The chemical problem at this site is how to cover a surface of leucines and alanines while also accommodating the histidines, arginines and backbone polar groups among them. The target is a DUF1795 domain-containing protein from a Deltaproteobacteria bacterium, and the binder is a helical, 74-residue minibinder. All structures and binding changes here come from computation, not measurement.

Target sequence: MRHLVLLIALAGCNDPGRETAVHELGTLEYELPVGWQAQEQVSHGRRIVVWSPTNNPRNETITLVRSEPLPALAKAGASAVSHHLASAQLALAGRFSPATTFTSKHGFAGARTIGSFTPPGRRGAYARAHAVVVDGDSLLHVLYTSEHAGSSIDSFENLLDSLQRKGA

Starting binder: MSSEERLERELEAVLDFIDSSGLPEEQADVIKAILKEQFRTRGELGITDEGMRKVYKAFRKEVDRLAEKRRKKQ

A model of the two together, with the target as the first chain:
């Protein structure tokens, strides 16, 4: 058993891009790569955090928005959320996968979609991923955007996989 | 009247439509909560005023569909 754990740890060291830092939002912890920086604000009772790499040639962002308490929605769960996530994608006039429900690695229920759109006044398509998860009686939006439609969404996926309660 | 004030008045009209739809209060409350959250978060989502009006139309259509489904169970 100890030899298996040691071998796994040594094999994991072959991934030099995996340095991460732990961050907090409300009762949640999550991870992003080292070298990302945040701008935070509160607007109408919502917590908003915009993350971007310090070296950012593709203008990547991950935006976290934690809603006010929405107990009616939290009670209804991820299936109800998925029906309404698609309307935001319609508004963007992009190309998106169907909004599908999922459960994150550490048990957060939600819905997500991945695609691209062209923002008003811009040339070329932006990569976009959007997840909404239920967090107690609130929602957490996780929004990935990059100026290149073919951009990897690994930071978005890894953030979702890392979501867990503080102290868990 | 500003464009934001007009968009907000249009939101209120959709919320009233949902309340008058005949759906159970618990179901209507969920639909309204989602719409309000999308409105509040529209800037972060990158949704324009025109995009938000498409959201309003989609919600009216879905509420009509759900209300019709409920009536057919009678």
């Amino acid at each position: 058993m100890r030899h298996l754990v040691l071998l796994i740890a040594l094999a994991g060291c072959n991934d030099p891009g995996r340095e991460t830092a732990v961050h907090e939002l409300g009762t949640l912890e999550y991870e992003l790569p080292v070298g990302w920086q945040a701008q935070e604000q509160v607007s109408h009772g919502r917590r908003i955090v915009v993350w971007s790499p310090t070296n950012n040639p593709r203008n990547e962002t991950i935006t976290l928005v934690r809603s006010e308490p929405l107990p009616a929605l939290a009670k209804a769960g991820a299936s109800a959320v998925s029906h309404h996530l698609a309307s935001a994608q319609l508004a963007l006039a992009g190309r998106f996968s169907p909004a599908t429900t999922f459960t994150s690695k550490h048990g957060f229920a939600g819905a997500r979609t991945i695609g691209s759109f062209t923002p008003p006044g811009r040339r070329g398509a932006y990569a976009r991923a959007h997840a909404v998860v239920v967090d107690g009686d609130s929602l957490l939006h996780v929004l990935y955007t990059s100026e290149h439609a073919g951009s990897s969404i690994d930071s978005f996926e890894n953030l979702l996989d890392s979501l867990q309660r503080k102290g868990a | 009247m500003s464009s934001e004030e007009r968009l907000e008045r249009e939101l209120e009209a959709v919320l009233d439509f949902i309340d008058s739809s005949g759906l159970p209060e618990e179901q209507a409350d969920v639909i309204k909560a989602i719409l309000k959250e999308q409105f509040r978060t529209r800037g972060e989502l990158g949704i324009t005023d025109e995009g938000m009006r498409k959201v309003y139309k989609a919600f009216r259509k879905e509420v009509d569909r759900l209300a019709e489904k409920r009536r057919k169970k009678q």

Each variant mutates the template, meaning the best binder so far, and is compared with it.

## Variant 1: Arg40Ala

For binding to the target, Arg40Ala is predicted to be inconsequential. This helix 2 position loses its salt bridge to target Glu68, but alanine keeps the backbone hydrogen bond to target Arg46 and rests against that residue. The bridge seems dispensable, and the template stays as it is.

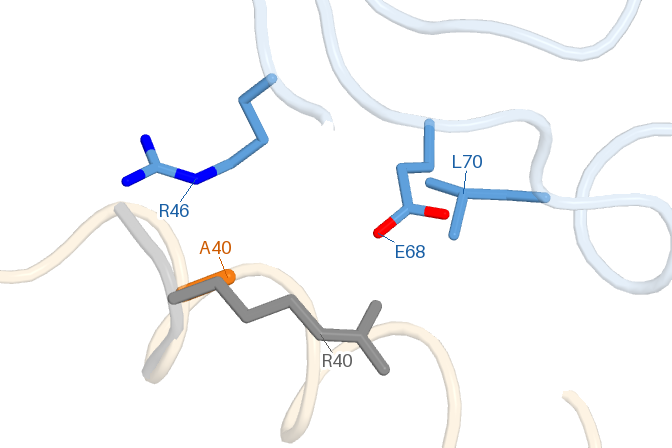
Arg40Ala, with the old side chain gray, the new one orange, and target Arg46, Glu68 and Leu70 blue. These views use one predicted model apiece and draw its polar contacts as dashes; the description keeps to bonds found in a majority of the models.

## Variant 2: Leu45Ile

Following Leu45Ile, predicted binding is sharply reduced. The backbone hydrogen bond from this helix 2 position to target Arg128 survives, but the side chain moves from target Leu143 to His130 and the binder shifts. Isoleucine branches closer to the backbone, which probably spoils the fit.

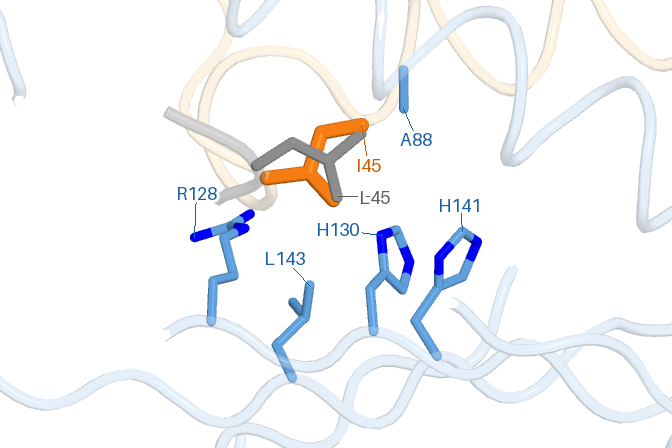
Leu45Ile among target Arg128, His130 and Leu143.

## Variant 3: Glu37Arg

Glu37Arg greatly weakens modelled binding. The helix 2 glutamate lies against target Leu70 and hydrogen-bonds to His141. A longer, positive side chain plausibly cannot replace that acceptor, although the variant has no reliable placement to inspect.

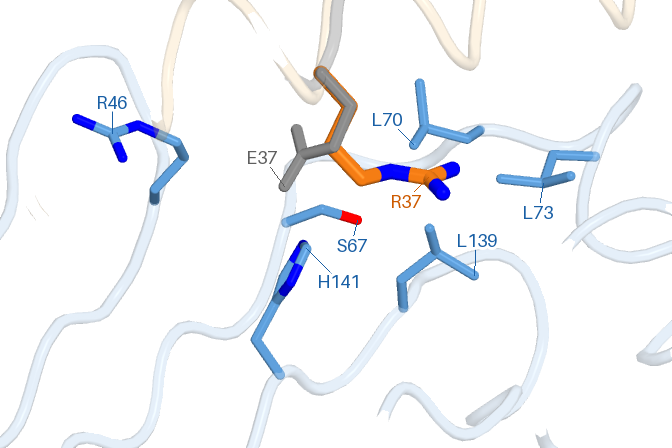
Glu37Arg overlaid on the template's pose, near target Arg46, Leu70 and His141.

## Variant 4: Glu44Asp

The Glu44Asp variant is expected to be a worse binder than the template. Aspartate preserves the salt bridge from helix 2 to target Arg46 but gives up packing against target Ile48 and Val65. Glutamate's extra methylene apparently matters even when the charge is unchanged.

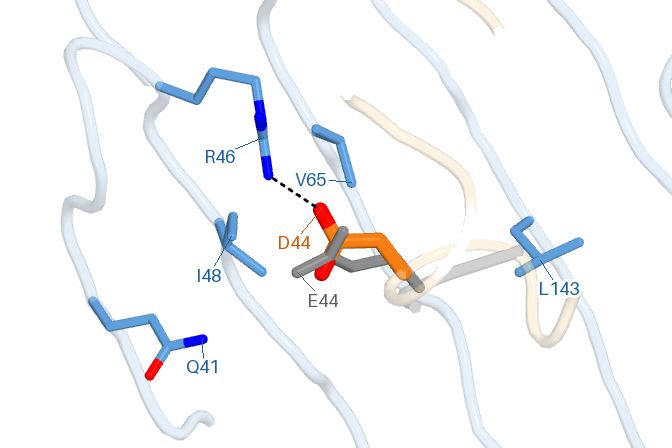
Glu44Asp beside target Arg46, Ile48 and Val65.

## Variant 5: Glu26Tyr and Gly46Ser

Predicted binding after Glu26Tyr and Gly46Ser is much reduced. Glu26, in helix 2, pairs with target Lys75, whereas tyrosine meets target Ser67, Glu68, Leu70 and His84 in a different binding arrangement. Loop position 46 only grazes the target either way. New contacts need not mean a better fit, and neither mutation can be blamed alone.

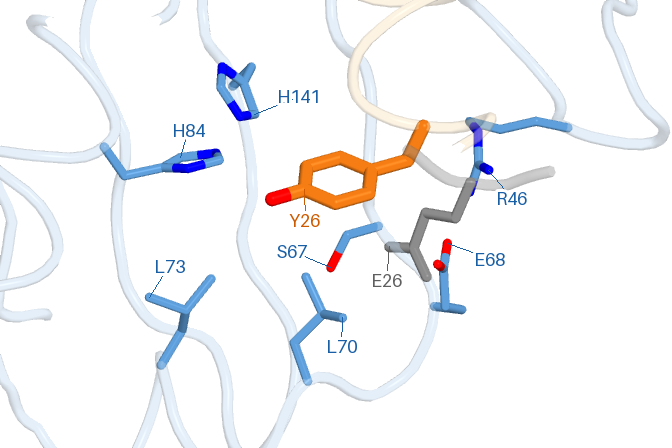
Glu26Tyr near target Ser67, Glu68, Leu70 and His84, with the template overlaid on the new pose.

## Variant 6: Leu45Phe and Gly51Met

With Leu45Phe and Gly51Met, the modelled grip on the target loosens. Phenylalanine reaches target Val65, His130 and His141 as well as Leu143, but the backbone hydrogen bond to Arg128 disappears. Position 51, in helix 3, still just brushes target Ala91. The ring may be too bulky, though its effect is not isolated.

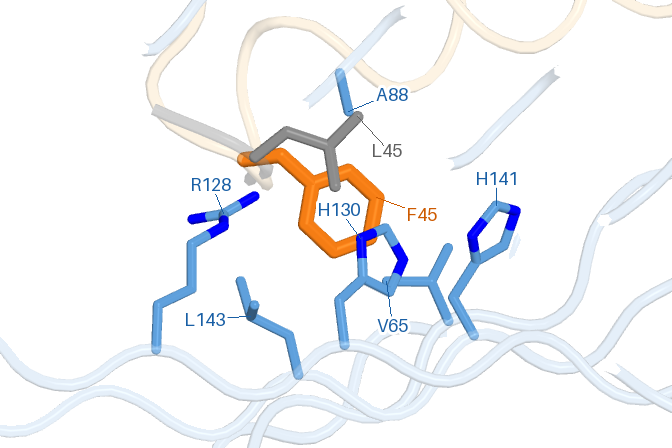
Leu45Phe among target Val65, Arg128, His130, His141 and Leu143.

## Variant 7: Thr48Phe and Phe59Asn

Together, Thr48Phe and Phe59Asn are predicted to be very harmful to binding. Loop position 48 and helix 3 position 59 make little target contact before or after, so their own contacts do not explain this. The binder shifts, losing the hydrogen bond from its Arg40 to target Arg46 and the packing of its Glu44 against target Ile48.

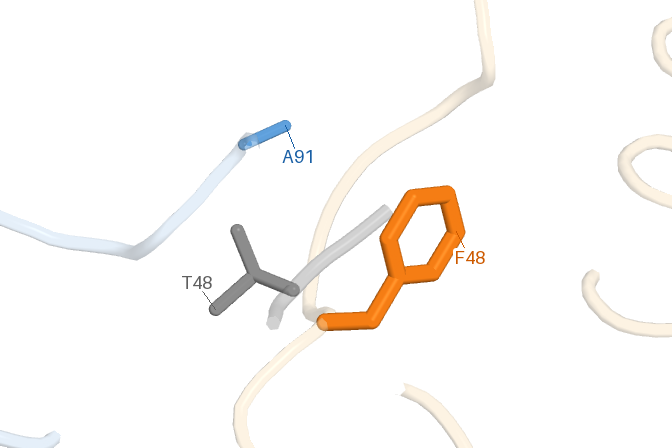
Thr48Phe near target Ala91, with the template overlaid on the new pose.

## Variant 8: Asp29His

Following Asp29His, computed binding is essentially unaltered. Either residue at this helix 2 position merely skims target Ala72, so its chemistry probably matters little. The mutation is not kept.

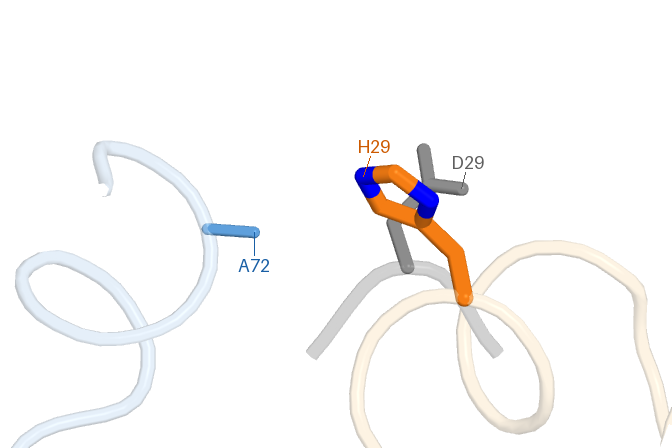
Asp29His beside target Ala72.

## Variant 9: Glu26Leu and Phe59Tyr

Glu26Leu with Phe59Tyr severely weakens predicted binding. Leucine cannot form glutamate's salt bridge to target Lys75, and tyrosine adds a hydroxyl to a ring that scarcely reaches target Ser87. No dependable bound structure emerges, leaving the cause unresolved.

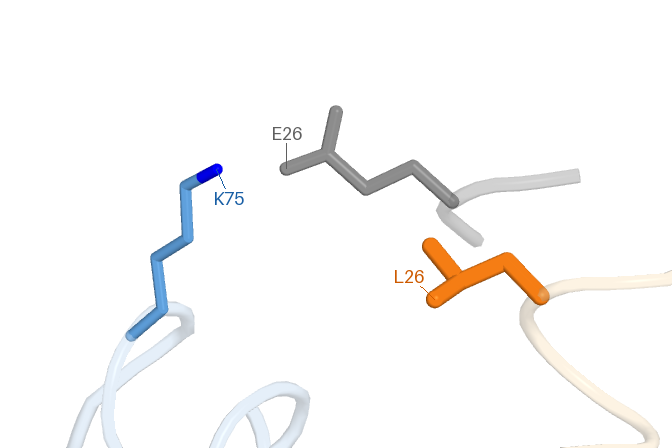
Glu26Leu overlaid on the template's pose, beside target Lys75.

## Variant 10: Glu26Asn and Leu45Asn

The variant with Glu26Asn and Leu45Asn is expected to bind far worse than the template. Binder Asn26 loses target Lys75 and finds no stable partner. Binder Asn45 adds a hydrogen bond to target Arg128 but abandons Leu143, and the shifted binder also loses its salt bridge to target Arg46. A polar contact may be poor compensation for leucine's hydrophobic packing, though both mutations could contribute.

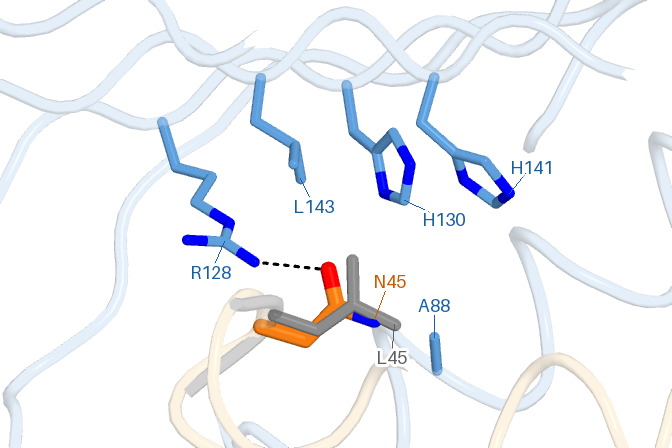
Leu45Asn among target Arg128, His130 and Leu143.

## Variant 11: Gln38Leu

Predicted binding after Gln38Leu is improved, and this becomes the template. Glutamine in helix 2 hardly engages target His84, Ser87 and Ala88, while leucine settles against all three, probably burying that helical face better. Binder Ile47, Thr48 and Val55 gain contacts with target Leu92, Pro120 and Ala91, respectively. The bridge from binder Glu26 to target Lys75 is lost, suggesting it is not essential.

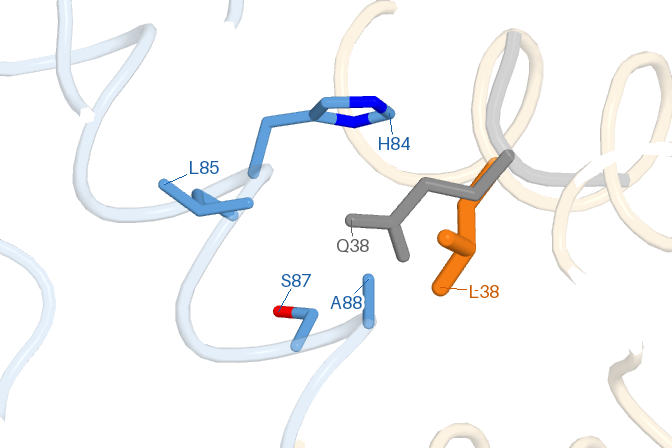
Gln38Leu beside target His84, Ser87 and Ala88.

## Variant 12: Leu45Ile and Gly46Asn

With Leu45Ile and Gly46Asn, the computed grip loosens. Isoleucine again trades target Leu143 for His130, asparagine stays peripheral, and binder Ile47 loses target Leu92. Given its earlier result alone, Leu45Ile is the likelier cause.

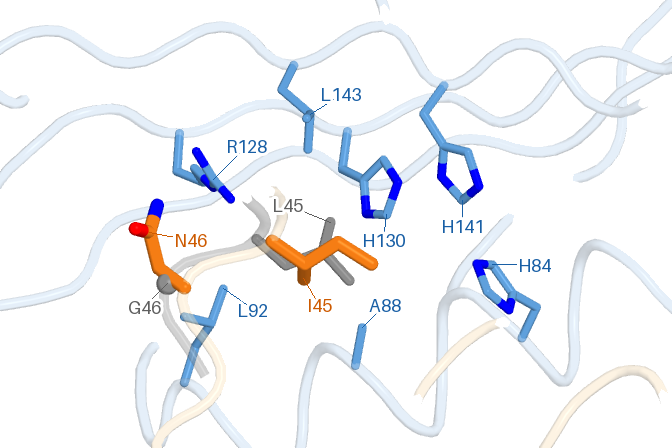
Leu45Ile and Gly46Asn near target Leu92, Arg128, His130 and Leu143.

## Variant 13: Ile47Thr and Val55Glu

For binding, Ile47Thr with Val55Glu is predicted to be harmful. In the loop, threonine retains target Ala91 but loses Leu92. In helix 3, glutamate adds contacts with target Ser87 and Leu90 and a hydrogen bond to the Ala91 backbone. Binder Leu45 also leaves target Leu143, so lost hydrophobic packing may outweigh those gains.

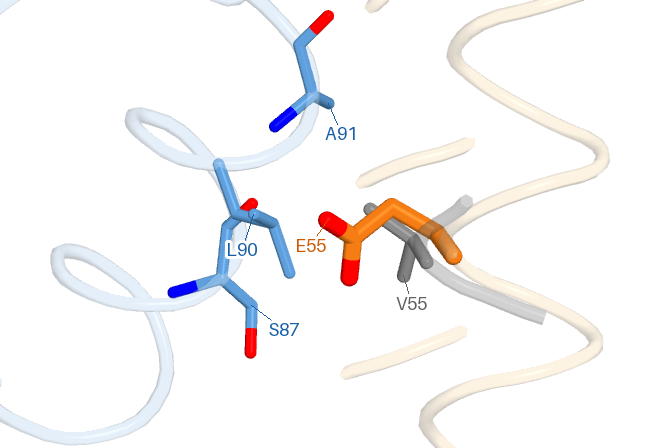
Val55Glu beside target Ser87, Leu90 and Ala91.

## Variant 14: Ile31Leu and Arg40Ala

Following Ile31Leu and Arg40Ala, modelled binding is enhanced, and both enter the template. Position 31, in helix 2, goes from no consistent contact to a glancing one with target His83. Binder Arg40 is only marginally engaged in this background, and alanine restores the backbone hydrogen bond to target Arg46. That may help, but Arg40Ala alone is neutral in the starting binder, so the credit cannot be assigned.

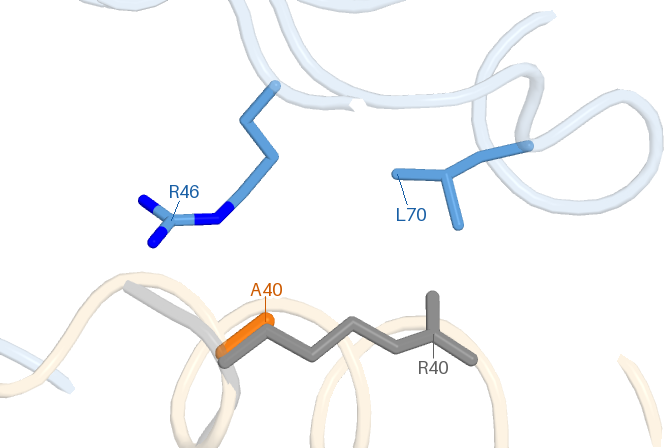
Arg40Ala near target Arg46 and Leu70.

## Variant 15: Thr41Trp and Val55Trp

Thr41Trp with Val55Trp greatly weakens predicted binding. Position 41, in helix 2, leaves target His141 and spreads across Arg46, Ile48 and Val65 through Ser67. Binder Trp55 keeps target Ser87 and Ala91, adding a hydrogen bond to the Ser87 backbone. Meanwhile, binder Ile34, Glu37 and Thr48 lose interactions, suggesting that the large rings disturb the surrounding fit.

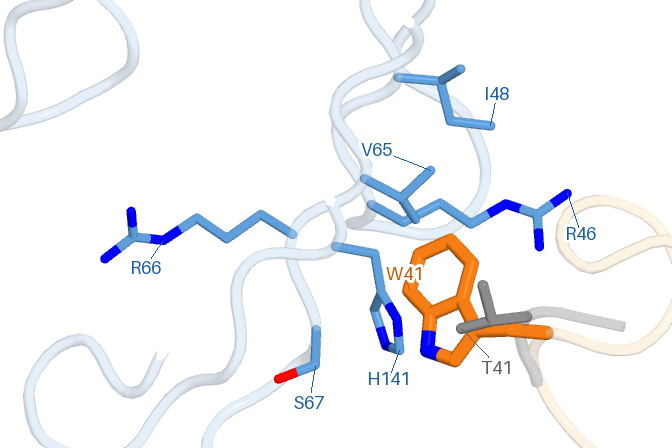
Thr41Trp among target Arg46, Ile48, Val65 and His141.

## Variant 16: Ala33Glu and Lys54Arg

The variant with Ala33Glu and Lys54Arg is expected to be a better binder, and it replaces the template. In helix 2, alanine simply rests on target Leu73, whereas glutamate lies along Leu70 and Ala72 and hydrogen-bonds to the backbone of Ala72 and Leu73. In helix 3, lysine hardly reaches target Leu90, whereas arginine packs there and bonds to the backbone of Leu90 and Ala91. Carboxylates suit backbone NH groups and arginine suits carbonyls, so either mutation or both could be responsible.

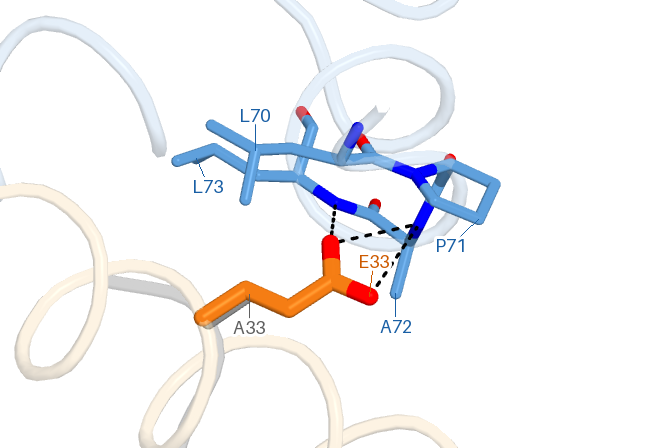
Ala33Glu beside target Leu70, Pro71, Ala72 and Leu73.

## Variant 17: Val55Ile and Phe59Tyr

Computed binding after Val55Ile and Phe59Tyr is reduced. Valine touches target Ser87, Leu90 and Ala91, but isoleucine keeps only Ala91. Tyrosine gains hydrogen bonds to target His83 and Ser87, while binder Val30, Ile34 and Leu38 lose interactions. The pair may seat the binder less snugly, and neither mutation is kept.

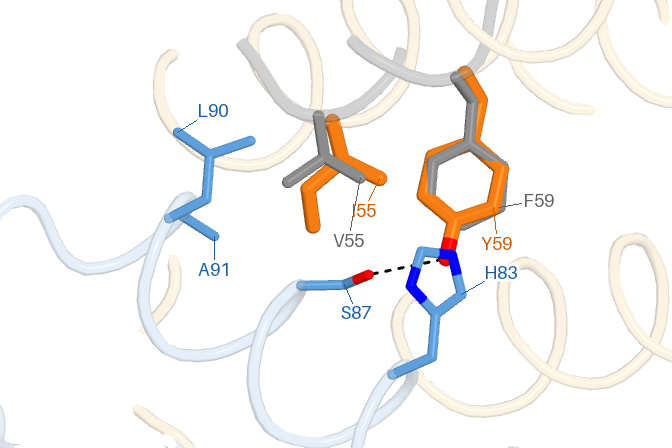
Val55Ile and Phe59Tyr near target His83, Ser87, Leu90 and Ala91.

## What this target wants

The best design is variant 16, carrying Ile31Leu, Ala33Glu, Gln38Leu, Arg40Ala and Lys54Arg. It is predicted to bind far better than the start, with a confidently modelled interface.

Final binder: MSSEERLERELEAVLDFIDSSGLPEEQADVLKEILKELFATRGELGITDEGMRRVYKAFRKEVDRLAEKRRKKQ

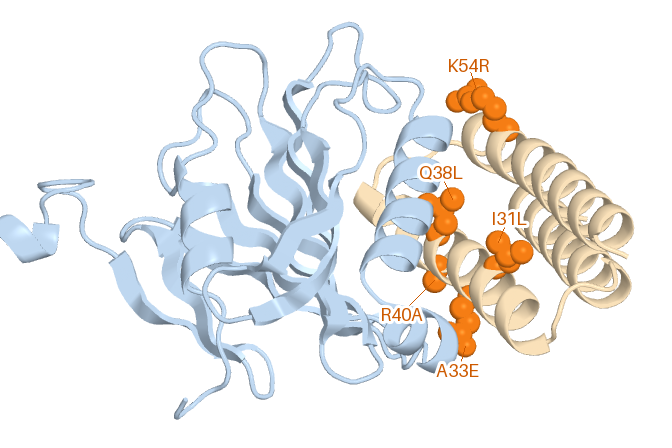
The final complex, with the target pale blue, the binder pale orange and the mutated side chains as orange spheres.

The predictions favor medium-sized aliphatic side chains over the target's helices: binder Val30, Ile34 and Leu38 in helix 2, Ile47 in the loop and Val55 in helix 3. At binder position 45 they favor leucine, which combines packing against target Leu143 with a backbone hydrogen bond to Arg128.

The favored polar residues both pack and bond. Binder Glu37 meets target His141, and binder Glu44 meets target Arg46 while covering Ile48 and Val65. Binder Glu33 and Arg54, tested only together, engage the target's backbone. Alanine suffices at binder position 40.

The predictions argue against arginine at binder position 37, a shorter acid at 44 and isoleucine at 45. Paired tryptophans at 41 and 55 also fare poorly, as does every variant altering Glu26 or Phe59, although neither is mutated alone. Above all, avoid adding contacts at the expense of the packing already in place.